User: What surface does this 78-residue minibinder cover on its target, the Imm33-like domain-containing protein from Pseudomonadota?

Target: MNISSIETGAGLTLKTEGLAERFDYEISIVVDDPGLKEGAIDFIDLVVRYVEAGYRVAPDETLGYGCWVTKMHLNDKRELLFFEQSPVTGVYVPGISTTLRLWAEQHAVCERAGADYAAPTFDQMIVISDGILEGDPADGVRYPSPEHMSGWWLTTDRFDGDVKNLKTVHTQHVSVSRPDLVRFLALPFGYRFHGPTNDVWLDEKINN

Starting binder: MKEKIDEIVEVYKEWKRTRDKEVFEKFLKMLGELSKEYPENDLLNILHGFAYGIQSPMPNNEEALEFLDKLIEYLEEL

A model of the two together, with the target as the first chain:
């Protein structure tokens, strides 16, 4: 299986060659920046490994990718295409460029911290205070948690300790509405961050 | 839901008196079961997640215990 790339305007289109002989489709990925080529190849490799392991990728269904949900579409030419939610409109748009940029930022943060990559899934819940969805500067802490919770608590200066201003949202909601915070979310249990200074640290008082 | 909340609060109060690890585990189990029954209840999710996060070792952190007390107080107001 080979991957070819073709310049398409300011970006690239990457396509698999030889996948259709085994799985009845080729994967086609559009990115808006040639600098995302390596990330797109990694995404393709992940999808290929997923299908080679015997998992079926059904056309027109969603595929969870860490903190994100991508939408798949199988076109008339038997090309499997991928769509992501726009952080501006919330609508699914062609390509995965925003997802790949944020994924790379998550890995950079984990590498700088000397931490393993431990992204929550799109459907795990995050605890947020007032101000998070409004775009306020944020602090975060990740506690060990039950399976349906990411462990993340995200707070702003609007949080005064009153539990009445806390709620839970799915990780995907934060990934779409607060892309500036997503880089921190792959840090493992016990980590804290301060968004304004881009500081991250392990709080050893938190039990893993 | 109110009867189960009252039961959970009573187990929490027993734990505060005894600090018995098995009582805290019972408290967590009851919280988890109630949270699964009402998965869209933010308070139950928050309380279960917080109590789960501080369970081991049983911390003698006053700030965490005060916050847990506040969550229980809010639960009682439902």
């Amino acid at each position: 299986m080979n991957i070819s790339s073709i310049e398409t305007g300011a970006g690239l289109t990457l396509k698999t060659e030889g996948l259709a002989e085994r799985f009845d489709y080729e994967i086609s990925i559009v990115v808006d920046d040639p600098g995302l080529k390596e990330g797109a190849i990694d995404f393709i490799d992940l999808v290929v490994r997923y299908v080679e392991a015997g998992y079926r990728v059904a056309p027109d269904e969603t595929l969870g990718y860490g903190c994100w949900v991508t939408k798949m579409h199988l076109n008339d030419k038997r090309e499997l295409l991928f769509f992501e939610q726009s952080p501006v409109t919330g609508v699914y748009v062609p390509g995965i460029s925003t997802t790949l940029r944020l994924w790379a930022e998550q890995h950079a943060v984990c590498e700088r911290a000397g931490a393993d990559y431990a992204a929550p899934t799109f459907d795990q819940m995050i605890v947020i205070s007032d101000g998070i969805l409004e775009g306020d500067p944020a602090d975060g802490v990740r506690y060990p948690s039950p399976e349906h919770m990411s462990g993340w608590w995200l707070t702003t200066d609007r949080f005064d300790g009153d539990v009445k201003n806390l709620k839970t949202v799915h990780t995907q909601h934060v990934s779409v509405s607060r892309p500036d915070l997503v880089r921190f979310l792959a840090l493992p249990f016990g980590y804290r961050f301060h968004g304004p200074t881009n500081d991250v640290w392990l709080d050893e008082k938190i039990n893993n | 839901m109110k009867e189960k909340i009252d039961e959970i609060v009573e187990v929490y109060k027993e734990w505060k008196r005894t600090r018995d690890k098995e009582v805290f585990e019972k408290f967590l189990k009851m919280l988890g079961e109630l949270s699964k029954e009402y998965p869209e209840n933010d308070l139950l999710n928050i309380l279960h997640g917080f109590a789960y996060g501080i369970q081991s070792p049983m911390p003698n952190n006053e700030e965490a215990l005060e916050f847990l007390d506040k969550l229980i107080e809010y639960l009682e107001e439902l």

Reply: It covers a patch of strands and the loops around them. All structures and outcomes here come from computation, not measurement. The target's strands present a hydrophobic cluster of Val127, Trp153 and Leu166, edged by Lys167 and Thr168. One loop runs through Tyr143 to Met149, another carries Val163 and Lys164, and the C-terminal tail lies nearby.

The binder's third helix sets Ile46 and Phe50 on the cluster, Asp42 against Thr168, and His48 and Tyr52 along the first of those loops. Its fourth helix covers target Val163 with Phe67, Leu71 and Tyr74.

User: Each round builds on the best design so far. What happens with binder Gly49 to Met and Glu77 to Asp?

Reply: The design ranks worse, so the start is kept. Gly49, in the third helix, only grazes target Pro144 and Pro146, whereas methionine reaches Val127, Met149 and Gly151 through Trp153. In the fourth helix, Asp77 loses a faint contact with target Lys164. Methionine may crowd the interface despite its added contacts, but either substitution could be responsible.

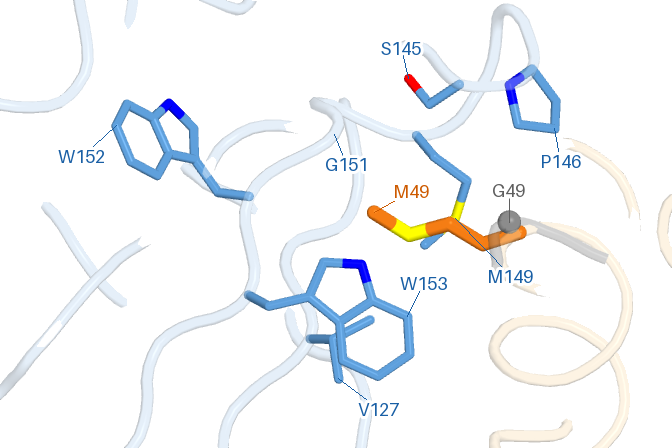
Gly49 to Met near target Val127, Met149 and Trp153, with the old side chain gray, the new one orange and target residues blue. Here and below, any dashes link polar atoms that lie close in one sampled model; the text counts only contacts that most of the models share.

User: What about Ile46 to Arg with Leu71 to Met?

Reply: Predicted binding is far weaker, and the binder cannot be placed reliably. Ile46 had rested on the target's hydrophobic cluster and Leu71 on Val163. Burying a charged arginine in that cluster is a plausible cause, though its effect is not isolated.

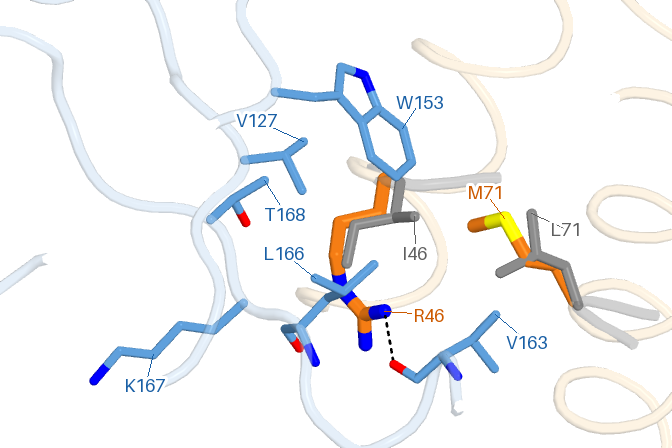
Ile46 to Arg and Leu71 to Met, with target Val127, Trp153, Val163 and Leu166.

User: And Ser35 to Arg with Leu78 to Met?

Reply: The modelled interface improves, and both are carried forward. Ser35, in the second helix, hardly reaches target His148, while the longer arginine lies against it and forms a hydrogen bond. Binder Asn45 also gains contact with target Met125 and His148. Position 78, at the binder's end, makes no lasting contact either way, so arginine is the likelier contributor.

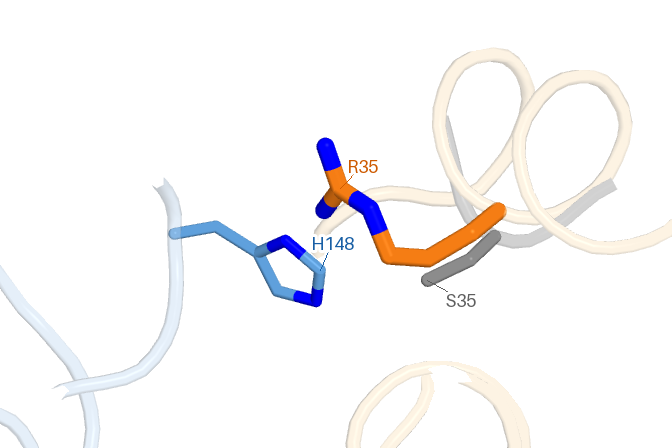
Ser35 to Arg beside target His148.

User: How do Ile46 to Trp and Lys70 to Tyr fare?

Reply: They rank far worse, leaving no dependable binding arrangement. Lys70, in the fourth helix, had only brushed target Gly161 and Val163, while Ile46 sat in the middle of the strand patch. Tryptophan is hydrophobic too, but its double ring may be too large for that space.

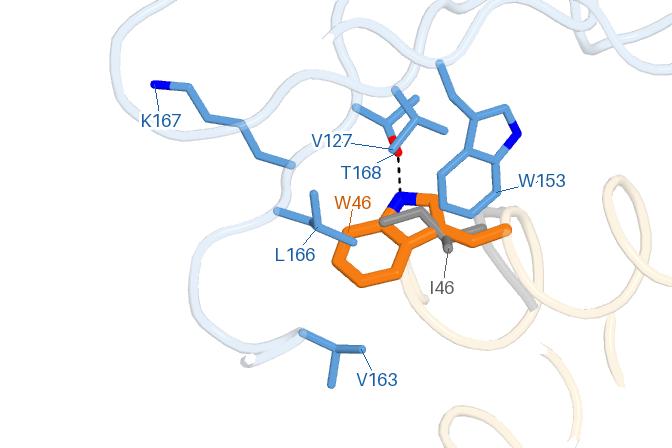
Ile46 to Trp among target Val127, Trp153, Leu166 and Lys167.

User: What comes of Gly49 to Ser and Pro57 to Thr?

Reply: This pair ranks better and becomes part of the best design so far. Ser49 settles against target Met149, which glycine scarcely touched. Thr57, in the loop after the third helix, keeps proline's contact with target Asn208, while binder Asn45 and His48 lose target His148. A small side chain at 49 may fill a gap and steady the helix, though threonine could also contribute.

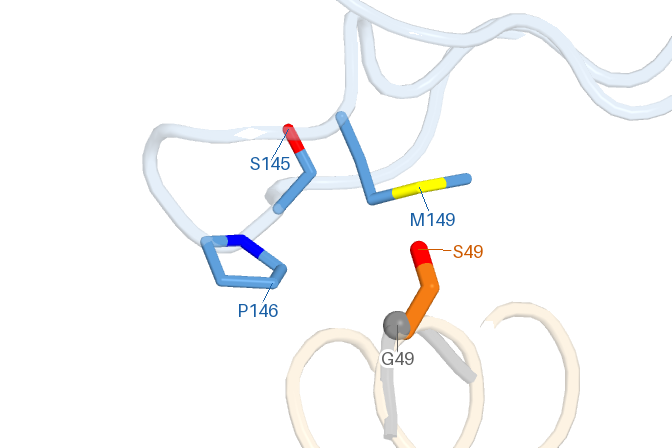
Gly49 to Ser with target Ser145, Pro146 and Met149.

User: What does a round with Asp42 to Trp and Ile46 to Glu give?

Reply: The modelled interface deteriorates sharply, and the binder's position becomes uncertain. Asp42 had lain against target Lys167 and hydrogen-bonded to the backbone and side chain of Thr168. Tryptophan probably cannot reproduce those bonds, and glutamate would bring a charge into the hydrophobic cluster.

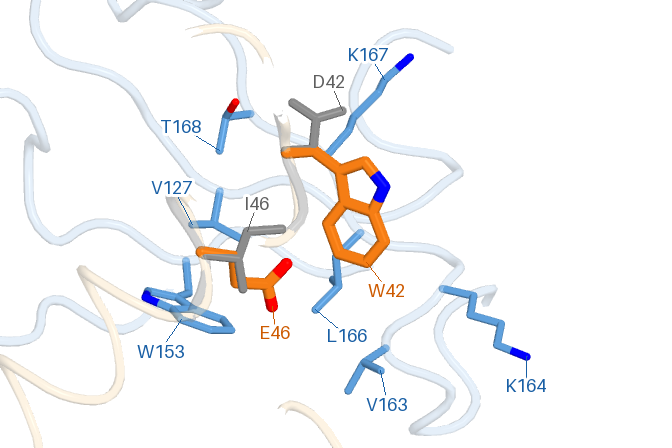
Ile46 to Glu and Asp42 to Trp, overlaid on the earlier design's pose, with target Val127, Trp153, Lys167 and Thr168.

User: And Asp42 to Ser with Thr57 to Glu?

Reply: The ranking is essentially unchanged, and neither is adopted. Ser42 preserves the contact with target Lys167 and the hydrogen bonds to Thr168, suggesting that a short polar group matters more here than negative charge. Glu57 gives up target Asn208 and only skims Lys205. Binder Asn45 trades its contact with target Met125 for a hydrogen bond to His148.

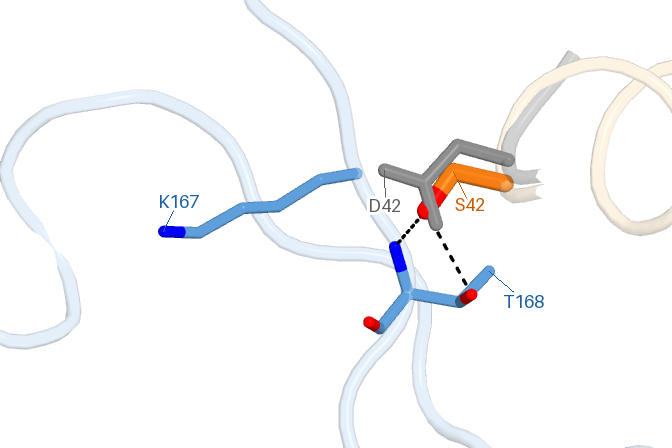
Asp42 to Ser beside target Lys167 and Thr168.

User: What about Ile46 to His and Tyr52 to His?

Reply: The design ranks far worse, with no trustworthy placement on the target. Tyr52 had stretched along target Pro144, Ser145 and Pro146, and aromatic rings often stack well on proline. Histidine offers a smaller ring there and a polar one against the hydrophobic cluster at 46, so both substitutions may cost packing.

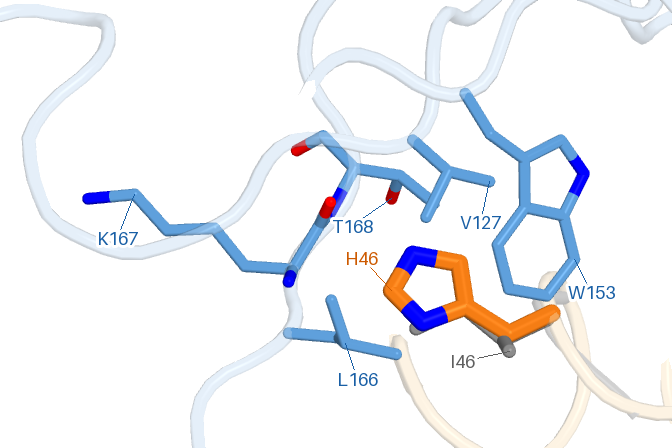
Ile46 to His, overlaid on the earlier design's pose, with target Val127, Trp153 and Leu166.

User: How does Asp42 to Tyr with Ile46 to Leu turn out?

Reply: Predicted binding is much weaker, and no clear pose emerges. Tyrosine may be too long to hydrogen-bond with target Thr168 as aspartate did. Leucine matches isoleucine in size but branches farther from the backbone, which could alter its fit on the cluster. This round cannot separate those effects.

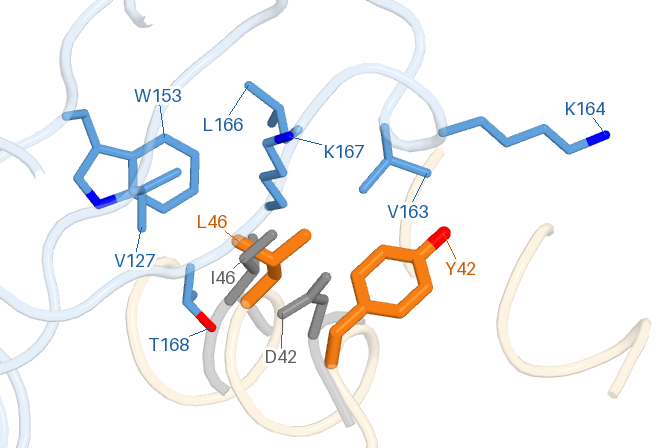
Ile46 to Leu and Asp42 to Tyr, with target Val127, Trp153, Lys167 and Thr168.

User: What follows from Asn45 to Phe and His48 to Ile?

Reply: The modelled interface deteriorates greatly, leaving no reliable new contacts to read. In the third helix, Asn45 had rested on target Met125 and His48 on Pro146. Both replacements are more hydrophobic, but their shapes may not suit this edge of the site.

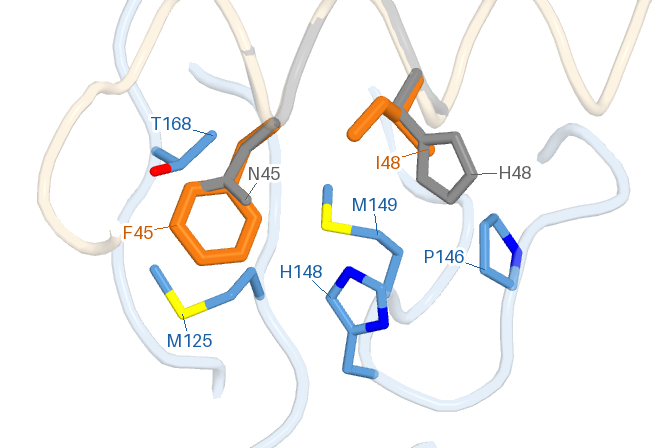
Asn45 to Phe and His48 to Ile, with target Met125, Pro146 and His148.

User: And Phe50 to Tyr with Gly53 to Ala?

Reply: Predicted binding is stronger, and both third-helix substitutions are kept. Tyr50 retains target Trp153 and adds Tyr143. Ala53 also meets Tyr143, where glycine had only grazed Pro144 and Ile206. Nearby, binder Ser56 gains target Pro144, and Thr57 moves from target Asn208 to Pro144 and Ile206. Alanine favors a helix and supplies a methyl group, which may help seat this end against the target loop.

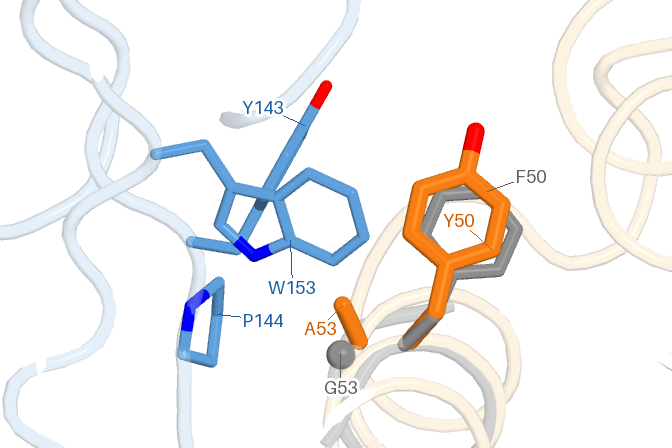
Phe50 to Tyr and Gly53 to Ala, with target Tyr143, Pro144 and Trp153.

User: What happens with Ile46 to Leu and Ala53 to Leu?

Reply: This ranks far worse than the best design so far. Leu46 still touches the hydrophobic cluster but loses target Lys167 and Thr168. Leu53 stays on target Tyr143, yet binder Tyr50 loses that residue, Asn45 loses Met125 and Ser56 loses Pro144. Different branching at 46, extra bulk at 53, or both may shift the helix.

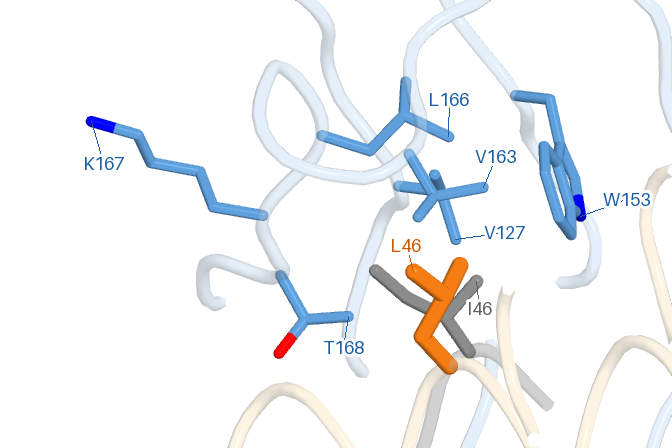
Ile46 to Leu among target Val127, Trp153, Leu166, Lys167 and Thr168.

User: How about Tyr50 to Phe with Leu75 to Val?

Reply: Predicted binding stays about level, so Tyr50 and Leu75 remain. Phenylalanine reaches target Tyr143 and Trp153 just as tyrosine does, and position 75, in the fourth helix, has no stable target contact in either form. The hydroxyl therefore seems dispensable, hinting that Ala53 mattered more in the earlier gain. A salt bridge from binder Glu77 to target Lys164 disappears without evident cost.

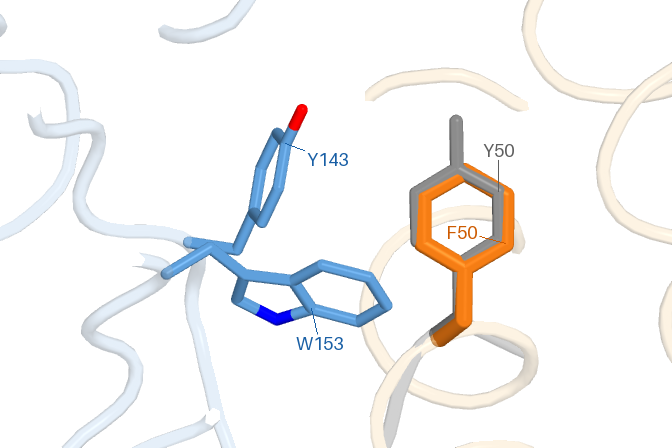
Tyr50 to Phe beside target Tyr143 and Trp153.

User: What do His48 to Leu and Phe67 to Val do?

Reply: The design ranks worse. Leu48 maintains the contact with target Pro146. Phe67 had spanned target Trp153, Phe159 and Val163, but valine only just reaches Val163, which binder Tyr74 also loses. The smaller side chain probably leaves this hydrophobic surface poorly covered.

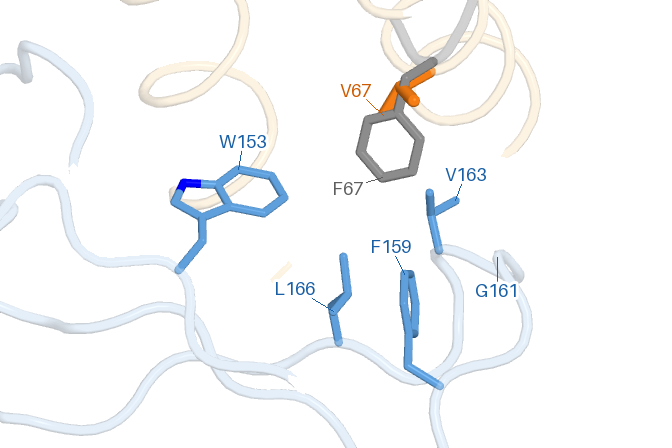
Phe67 to Val with target Trp153, Phe159 and Val163.

User: And Asp42 to Thr with Met58 to Lys?

Reply: Much weaker binding is predicted. Thr42 stays against target Lys167 but loses the hydrogen bonds to Thr168, perhaps because its methyl branch prevents the orientation serine can adopt. In the binder's loop, Met58 had rested on target Tyr143, whereas lysine merely brushes Asn208. Binder Tyr50, Thr57 and Phe67 also lose target Tyr143, Pro144 and Phe159, respectively. Either substitution could drive this loosening.

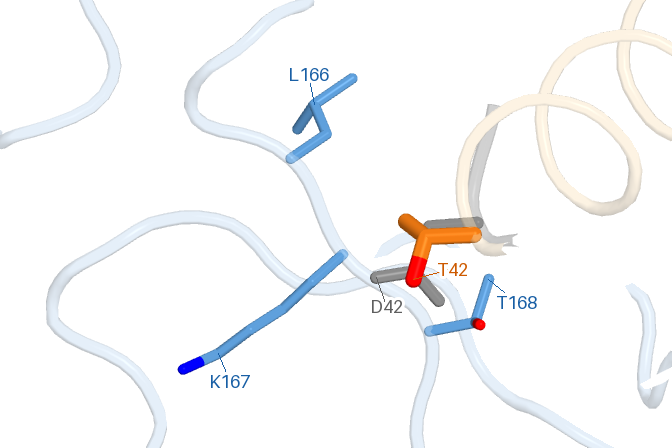
Asp42 to Thr beside target Leu166, Lys167 and Thr168.

User: What is the result of Phe67 to Trp and Tyr74 to Leu?

Reply: The modelled interface deteriorates severely. Trp67 keeps target Phe159 and Val163 and adds Gly161, but loses Trp153. Leu74 retains tyrosine's contacts with target Val163 and Lys164. Binder Tyr50 loses target Tyr143, and the Glu77 salt bridge breaks. The larger ring may not fit beside Trp153, although the loss of the ring at 74 could matter too.

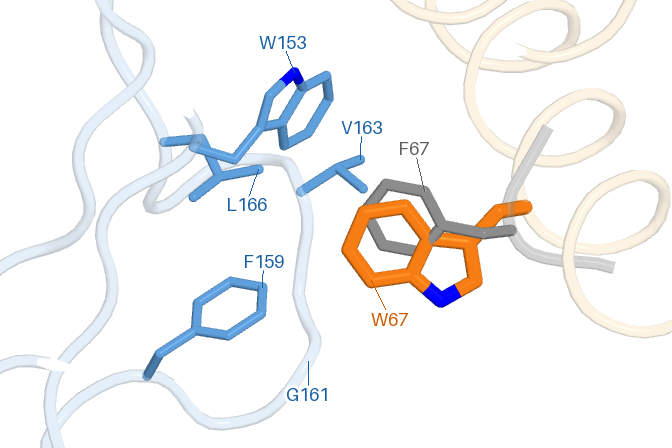
Phe67 to Trp with target Trp153, Phe159, Gly161 and Val163.

User: Which design is best overall?

Reply: The one combining Ser35 to Arg, Gly49 to Ser, Phe50 to Tyr, Gly53 to Ala, Pro57 to Thr and Leu78 to Met. It ranks far better than the start, and its interface is predicted with confidence.

Final binder: MKEKIDEIVEVYKEWKRTRDKEVFEKFLKMLGELRKEYPENDLLNILHSYAYAIQSTMPNNEEALEFLDKLIEYLEEM

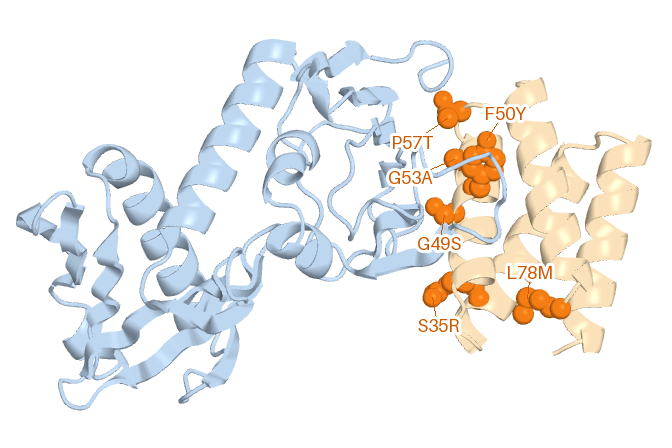
The final complex, with the target pale blue, the binder pale orange and side chains that differ from the start as orange spheres.

User: So what does this target want from a binder?

Reply: The predictions favor Ile46 on the target's Val127, Trp153 and Leu166, flanked by Phe or Tyr at 50 and Phe at 67. Every design replacing Ile46 ranks far worse, even with leucine, though each also carries another substitution. At 42 they favor a short polar residue, Asp or Ser, that hydrogen-bonds to target Thr168.

Along the target's loops, the favored design has Arg35 reaching His148, small Ser49 and Ala53 against Met149 and Tyr143, Tyr52 over the prolines, and Met58 on Tyr143. Binder Thr57 hydrogen-bonds to the backbone of target Ile206, while Leu71 and Tyr74 cover target Val163.

As far as paired substitutions can show, the predictions discourage charge, rings or altered branching at 46, aromatics or threonine at 42, bulk at 49 and 53, and either shrinking or enlarging Phe67.